The target was a type II toxin-antitoxin system RelE/ParE family toxin from Archaea, or possibly one domain of it.

Target sequence: MTYDLYETDKAEKSRKRLEKGGTHIKKSIRKAYEKLSQNPEFGTTFLEGTLRGKRRLKFMGNRLRITFAICEQCRSLGHKELNNCHDCERIPNKAIKIFDVFFRGRGY

Starting nanobody, numbered sequentially along the chain: EVQLVESGGGLVQTGDSLRLSCAASGSTVGNRVSAWFRQAPGKQRELVARVTKDGSTEYADFAKVRFTISRDTAKQTVYLQMSSLRPEDTAVYYCAVRVEGLAYWGQGTQVTVSS

Predicted starting complex, target first:
Amino acid sequence: MTYDLYETDKAEKSRKRLEKGGTHIKKSIRKAYEKLSQNPEFGTTFLEGTLRGKRRLKFMGNRLRITFAICEQCRSLGHKELNNCHDCERIPNKAIKIFDVFFRGRGY
Amino acid sequence: EVQLVESGGGLVQTGDSLRLSCAASGSTVGNRVSAWFRQAPGKQRELVARVTKDGSTEYADFAKVRFTISRDTAKQTVYLQMSSLRPEDTAVYYCAVRVEGLAYWGQGTQVTVSS
């Protein structure tokens, strides 16, 4: 029913760095991850250009962003070549790949 | 840090039963969402069974009748009881837990079912 989340090394480092900014940031990221786990399509959009194949969630008053892919859709839409995840076969279909977490204007 | 160790795999015959165990170590205490996944050579890793924080269970269609997931939170152990095993159940079986939405995996235990 829900999606499990898998972070790239970059996303893990970015999340941990952001969480040092305080409890409110940590809680906001946790809430965003839970939202993606439960309903990753609602309120998110596909990106264009160099980020084609990824989706974006805006959160915490539109100050923070997550770039991610829904793995089953990534496979079915032919986005595997765009995202080029080295561990794709080890990630089940009902999963979210988190590519980055960042403040607006810093991750692009 | 989350550390998971699967055990109980092996070579068995069609129709046999097998119980897999997954021991959690470090600070992985409590009623975390826990699951078993499996991966056969050349195939996508797939869910076998999940147990949620409240004890509710979810099974893949192939597992609903033949497999039972359970959790002993006092021992920090998750089990998969498998019965009526068939050659198509041959795979590496992975224990997983969810910590704050993120999945963590064990190293896997091989189950091989001969015809």

All structures and binding effects described here were computed rather than measured, so however plausible they seem, they remain predictions.

## Trial 1: R32N and G101V

The first trial paired R32N in the binder's CDR1 with G101V in its CDR3. Arg32 had no steady contact with the target, while Gly101 made a backbone-to-backbone hydrogen bond with Leu5, on a target strand. Predicted binding was weaker, and the starting design remained the current lead. The variant could not be placed reliably on the target, so its contacts offered no explanation, and neither swap could be blamed individually.

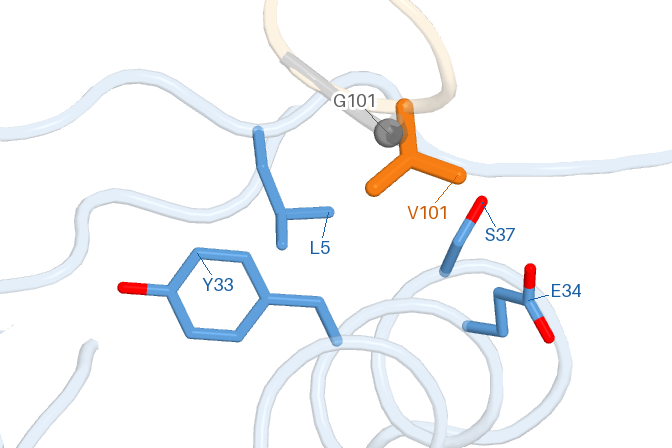
G101V is shown with the old residue in gray, the new side chain in orange, and target residues Leu5, Tyr33, Glu34 and Ser37 in blue. In every panel, a dashed line is a polar contact in that particular model; the text goes by what most predictions agree on, which may be fewer bonds.

## Trial 2: N31T and G101V

G101V was next combined with another CDR1 swap, N31T. The binder's Asn31 made no consistent target contact, and Gly101 was bonded through its backbone to the target's Leu5. Predicted affinity fell, and both swaps were dropped. Again no dependable pose emerged. The shared valine was a natural suspect, but it had not been tested alone.

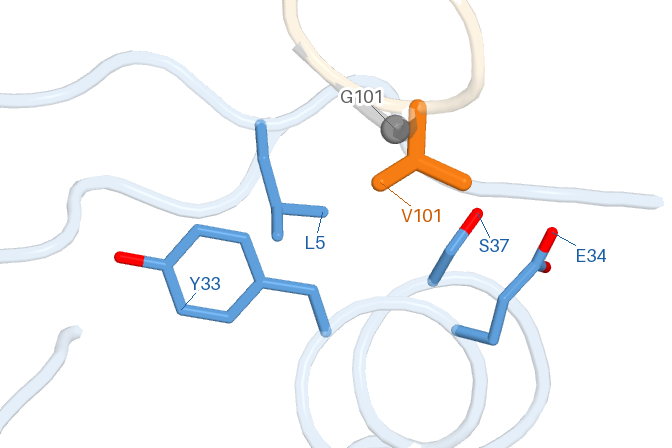
G101V is shown beside the target's Leu5, Tyr33, Glu34 and Ser37.

## Trial 3: G101E and L102D

G101E and L102D put adjacent acids into CDR3. Besides Gly101 with its backbone bond, this replaced Leu102, which rested against the target's strand residues Leu5 and Glu7 and its helix residue Tyr33. The calculation strongly disfavored the pair, and the current lead stood. Although the pose was uncertain, chemistry suggested a reason: aspartate gave up leucine's nonpolar surface and could have brought negative charge close to Glu7. The cost of the new glutamate could not be separated out.

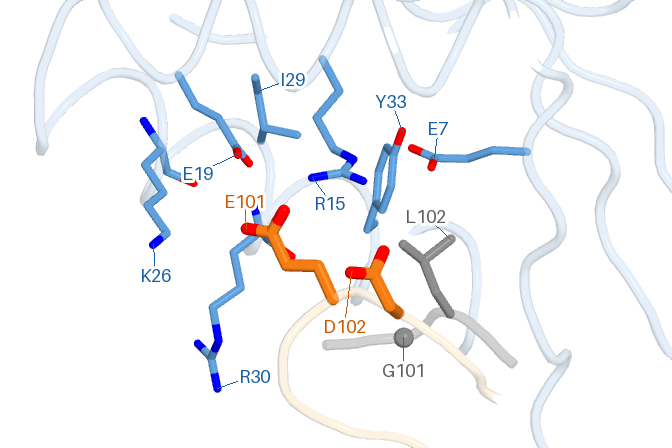
G101E and L102D are shown with the variant laid onto the earlier design's pose, near target residues including Glu7, Arg15, Arg30 and Tyr33.

## Trial 4: L102Y

L102Y alone exchanged the binder leucine lying against the target's Leu5, Glu7 and Tyr33 for a larger, aromatic residue. The modelled interaction got much weaker, so leucine stayed. No trustworthy arrangement was found for the complex. Tyrosine is longer and flatter than leucine, and the loop as it then stood may have been unable to seat the ring.

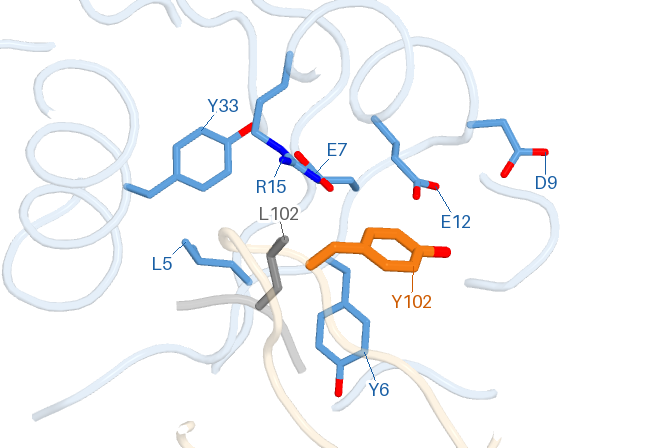
L102Y is shown among target residues including Leu5, Glu7, Arg15 and Tyr33.

## Trial 5: R98V and G101Q

R98V and G101Q both altered CDR3. Arg98 formed a salt bridge with the target's Asp4 and a hydrogen bond with Thr2, while Gly101 paired with the backbone of Leu5. Predicted affinity was lower, and neither swap was kept. The binding mode was unresolved. Valine could reproduce neither of arginine's polar interactions, a likely cost, though the glutamine may also have contributed.

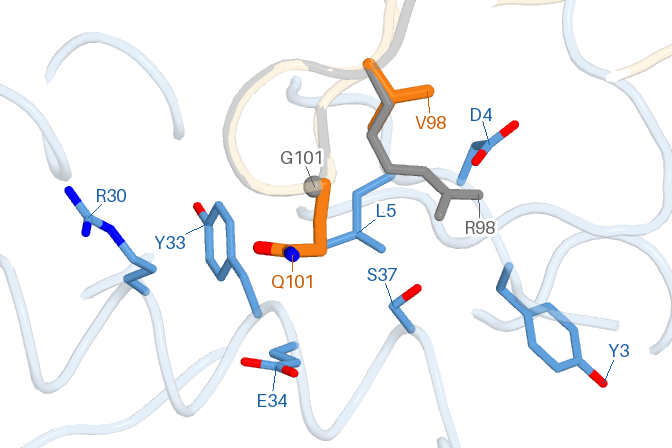
R98V and G101Q are shown near target residues including Asp4, Leu5, Tyr33 and Ser37.

## Trial 6: L102F

L102F placed a ring with no hydroxyl where the binder's Leu102 had touched the target's Leu5, Glu7 and Tyr33. This swap was disfavored by the calculation and set aside. Its contacts could not be established. Since phenylalanine is thoroughly nonpolar, hydrophobicity alone did not seem sufficient here, and shape within the surrounding loop probably mattered too.

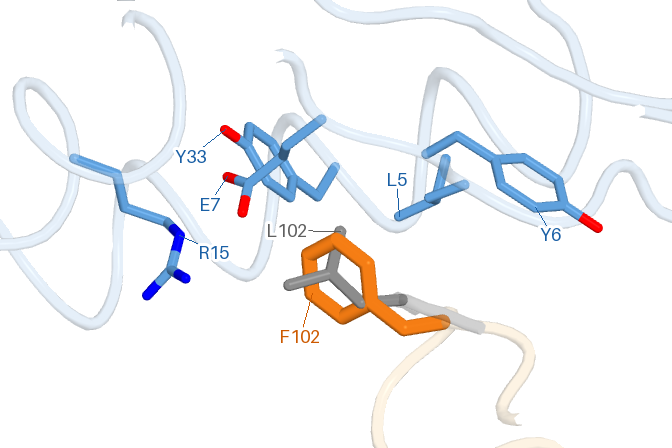
L102F is shown with the target's Leu5, Tyr6, Glu7, Arg15 and Tyr33.

## Trial 7: G101R

G101R added a long, positively charged side chain to a binder residue whose only contact had been the backbone bond with the target's Leu5. Predicted binding came out weaker, leaving the current lead unchanged. There was no reliable pose to inspect. One possibility was that arginine was too long and polar to settle so near the target strand.

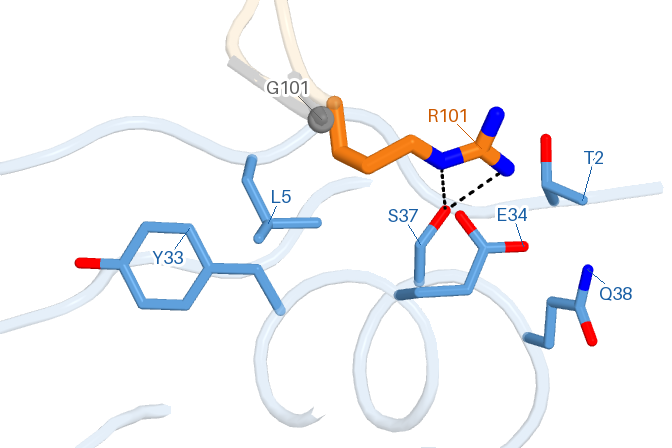
G101R is shown near target residues including Leu5, Tyr33, Glu34 and Ser37.

## Trial 8: R98L

With R98L, a nonpolar side chain replaced the binder arginine that bonded to the target's Thr2 and Asp4. Predicted affinity fell sharply, and arginine was retained. The variant had no well-defined placement, but this time the loss belonged to a single swap. Leucine can neither balance an aspartate's charge nor donate a side-chain hydrogen bond, which suggested that Arg98 served as a polar anchor.

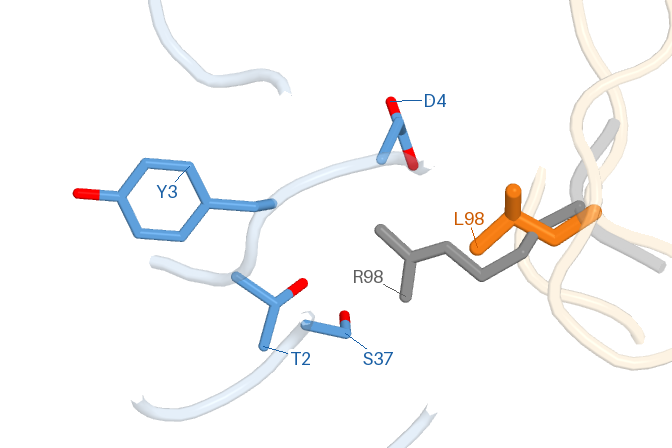
R98L is shown with the variant laid onto the earlier design's pose, beside the target's Thr2, Tyr3, Asp4 and Ser37.

## Trial 9: V99E and G101F

V99E and G101F introduced an acid and an aromatic ring into CDR3. Val99 had no lasting contact with the target, and Gly101 held the backbone of Leu5. Predicted binding was far weaker, so the pair was discarded. No clear pose was available to explain the loss. Phenylalanine may have been too bulky, or glutamate may have disturbed the loop, since a residue can shape a binding surface without touching the target.

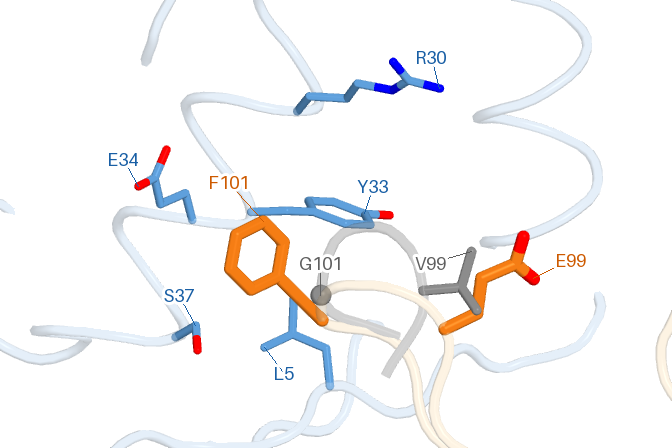
V99E and G101F are shown near the target's Leu5, Arg30, Tyr33, Glu34 and Ser37.

## Trial 10: G101K and L102K

G101K and L102K put lysines at the binder's backbone link to the target's Leu5 and at its packing site against Leu5, Glu7 and Tyr33. The calculation heavily disfavored this variant, and the starting design was still the current lead. The pose remained in doubt. With paired acids and paired bases both faring badly, this stretch appeared to need a close, largely nonpolar fit more than charge of either sign.

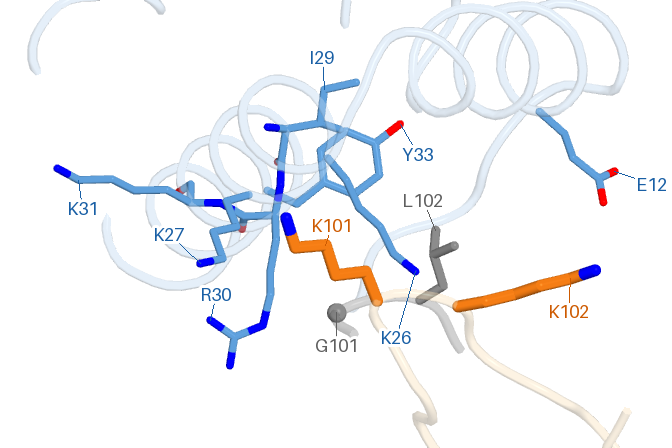
G101K and L102K are shown with the variant laid onto the earlier design's pose, near target residues including Glu12, Lys26, Arg30 and Tyr33.

## Trial 11: E100W

E100W replaced a CDR3 glutamate that only grazed the target's Tyr33. Predicted affinity rose, and the variant became the current lead. Trp100 lay against Arg30 and Glu34, a turn apart on the target helix. Its broad indole ring probably covered the nonpolar stems of these charged side chains, making use of surface that glutamate had left open. Removing a negative charge near Glu34 may also have helped.

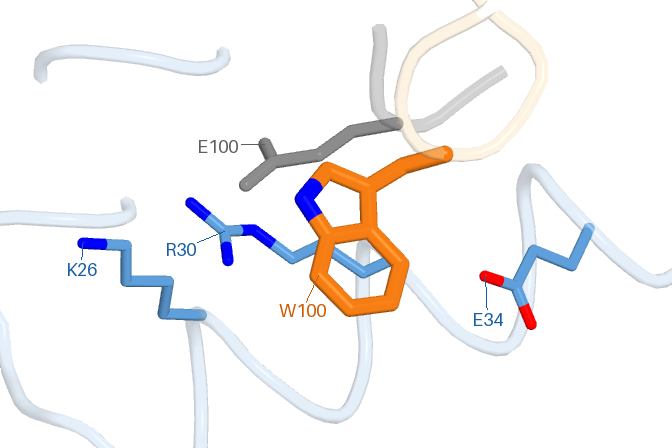
E100W is shown with the target's Lys26, Arg30 and Glu34.

## Trial 12: G101V and L102Y

G101V and L102Y were made together on the design carrying Trp100. Gly101 had supplied the backbone bond to the target's Leu5, and Leu102 the packing against Leu5, Glu7 and Tyr33. The modelled interaction got much stronger, and both swaps joined the current lead.

Val101 kept the backbone bond and added side-chain contact with Leu5, Tyr33, Glu34 and Ser37, apparently filling space between the target's strand and helix. Tyr102 met the same partners as leucine had. Elsewhere, new hydrogen bonds linked the binder's Arg98, Trp100 and Trp105 to the target's Ser37, Glu34 and Tyr6, respectively. In exchange, the binder's Arg50 lost its salt bridge to Asp4, and Ala103 lost its backbone bond to Leu5 and its contact with Tyr6.

Both swaps had appeared in disfavored variants before, so context evidently mattered. Valine, a compact residue suited to extended backbones, may have worked with Trp100 to seat the loop in a way that accommodated tyrosine. Neither swap was tested alone beside Trp100, so the credit went to the combination.

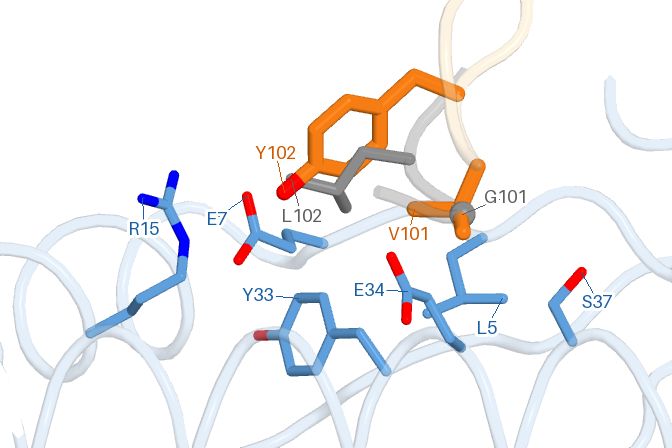
G101V and L102Y are shown with the target's Leu5, Glu7, Arg15, Tyr33, Glu34 and Ser37.

## Trial 13: Y102Q

Y102Q substituted a flexible amide for the binder ring resting on the target's Leu5, Glu7 and Tyr33. Predicted affinity was much lower, and tyrosine stayed. The binder shifted, leaving Gln102 just brushing the target's Glu12.

The binder's Arg50 regained its salt bridge with Asp4, while Arg98 leaned on Asp4 and bonded to the backbone of Leu5 but let go of Thr2. In the framework, Gln44 lost its packing against the target's Glu89, and Arg45 lost its backbone bond to that residue. Packing at position 102 therefore seemed to help orient the whole binder, and the added polar contacts did not compensate for its loss.

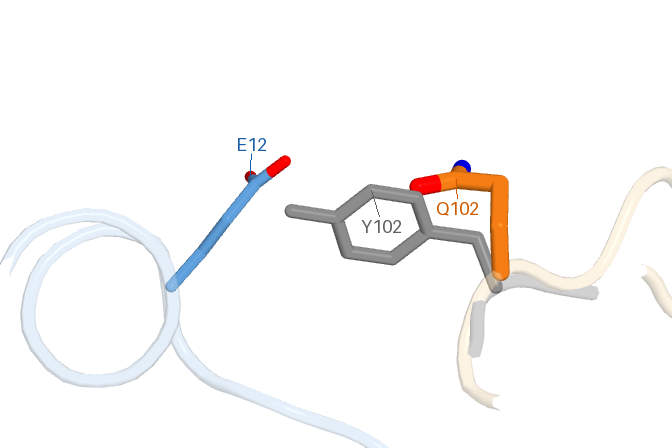
Y102Q is shown with the old binder laid onto the new pose, beside the target's Glu12.

## Trial 14: R98Y and Y102G

R98Y replaced the binder arginine that bonded to the target's Thr2, Asp4 and Ser37, and Y102G removed the side chain lying on Leu5, Glu7 and Tyr33. Predicted binding was much weaker, so the current lead was kept. No convincing pose resulted. Tyrosine could not form the salt bridge and glycine had no side chain to pack, so either swap could have accounted for the drop.

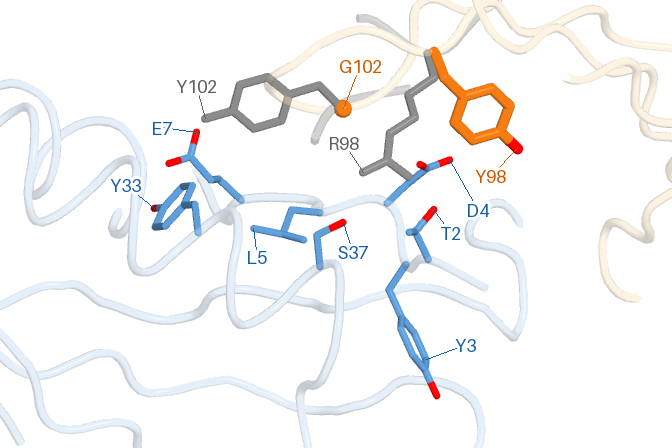
R98Y and Y102G are shown with the variant laid onto the earlier design's pose, near target residues including Thr2, Asp4, Leu5, Glu7 and Tyr33.

## Trial 15: R98L and V101K

R98L was paired with V101K. The binder's Arg98 held the target's Thr2, Asp4 and Ser37, while Val101 bonded to the Leu5 backbone and nestled among Leu5, Tyr33, Glu34 and Ser37. Predicted affinity dropped steeply, and neither swap was carried forward. The complex could not be modelled with confidence. R98L had already been costly alone, and lysine, which may itself have suited valine's snug site poorly, evidently did not make up for the missing arginine.

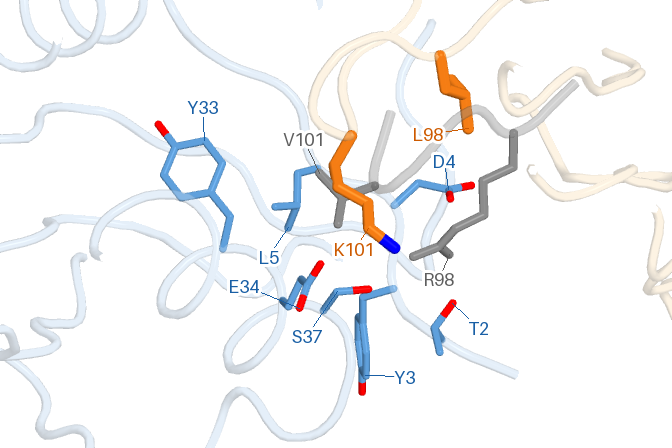
R98L and V101K are shown near target residues including Thr2, Asp4, Leu5, Tyr33 and Glu34.

## Trial 16: W100V

W100V shrank the binder side chain that by now covered the target's Arg30, Tyr33 and Glu34 and hydrogen-bonded to Glu34. The modelled interaction became far weaker, and tryptophan was retained. The variant's position on the target was uncertain. Valine is nonpolar but lacks the indole's reach and its hydrogen-bond donor, so size and polar bonding may both have mattered.

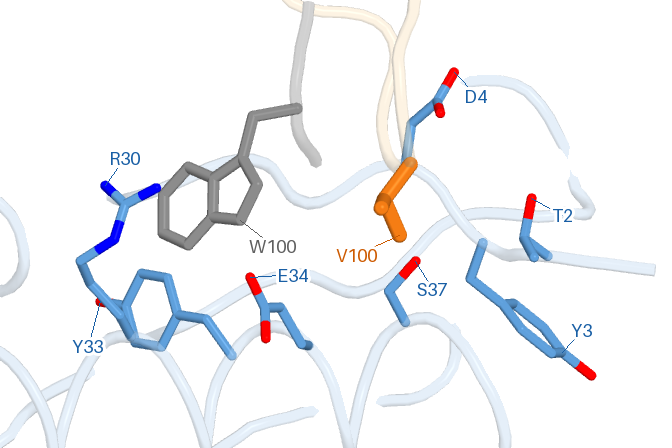
W100V is shown with the variant laid onto the earlier design's pose, near target residues including Arg30, Tyr33, Glu34 and Ser37.

## The resulting design

The best design overall came from trial 12 and carried E100W, G101V and L102Y. Its predicted binding was far stronger than that of the starting nanobody, although confidence in the modelled interface was only moderate.

Final sequence: EVQLVESGGGLVQTGDSLRLSCAASGSTVGNRVSAWFRQAPGKQRELVARVTKDGSTEYADFAKVRFTISRDTAKQTVYLQMSSLRPEDTAVYYCAVRVWVYAYWGQGTQVTVSS

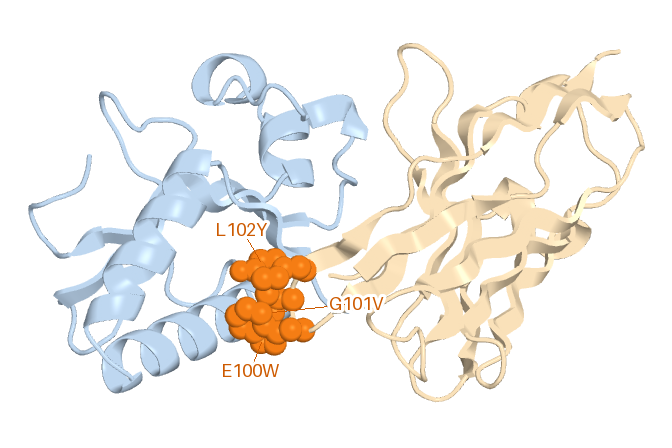
The whole final complex is shown with the target in pale blue, the binder in pale orange, and the side chains that differ from the start as orange spheres.

## What this target wanted from a binder

The predictions favored a CDR3 that bridged the target's strand from Asp4 to Glu7 and its helix from Arg30 to Ser37. At binder position 98 they favored arginine, pairing with Asp4 and bonding to Thr2 and Ser37. Position 100 did best with a broad tryptophan ring that covered the helix and bonded to Glu34. Position 101 suited a compact, nonpolar valine that preserved the backbone bond to Leu5, and position 102 suited tyrosine against Leu5, Glu7 and Tyr33. Those two were favored only together and alongside Trp100, so the three were best treated as a unit.

The rest of the modelled interface was never varied, leaving its preferences untested. The binder's Ala103 touched the target's Asp4, Trp105 bonded to Tyr6, and Phe37 and Trp105 rested on Pro92. Framework residues Gln39, Gln44 and Arg45 hydrogen-bonded to the target backbone around Glu89.

The calculations argued against replacing Arg98, shrinking Trp100, placing long or charged side chains at 101, or giving up the packing at 102 for glycine, an amide or a charge. They also disfavored an aromatic ring at 102 when the neighboring loop residues were left as they began.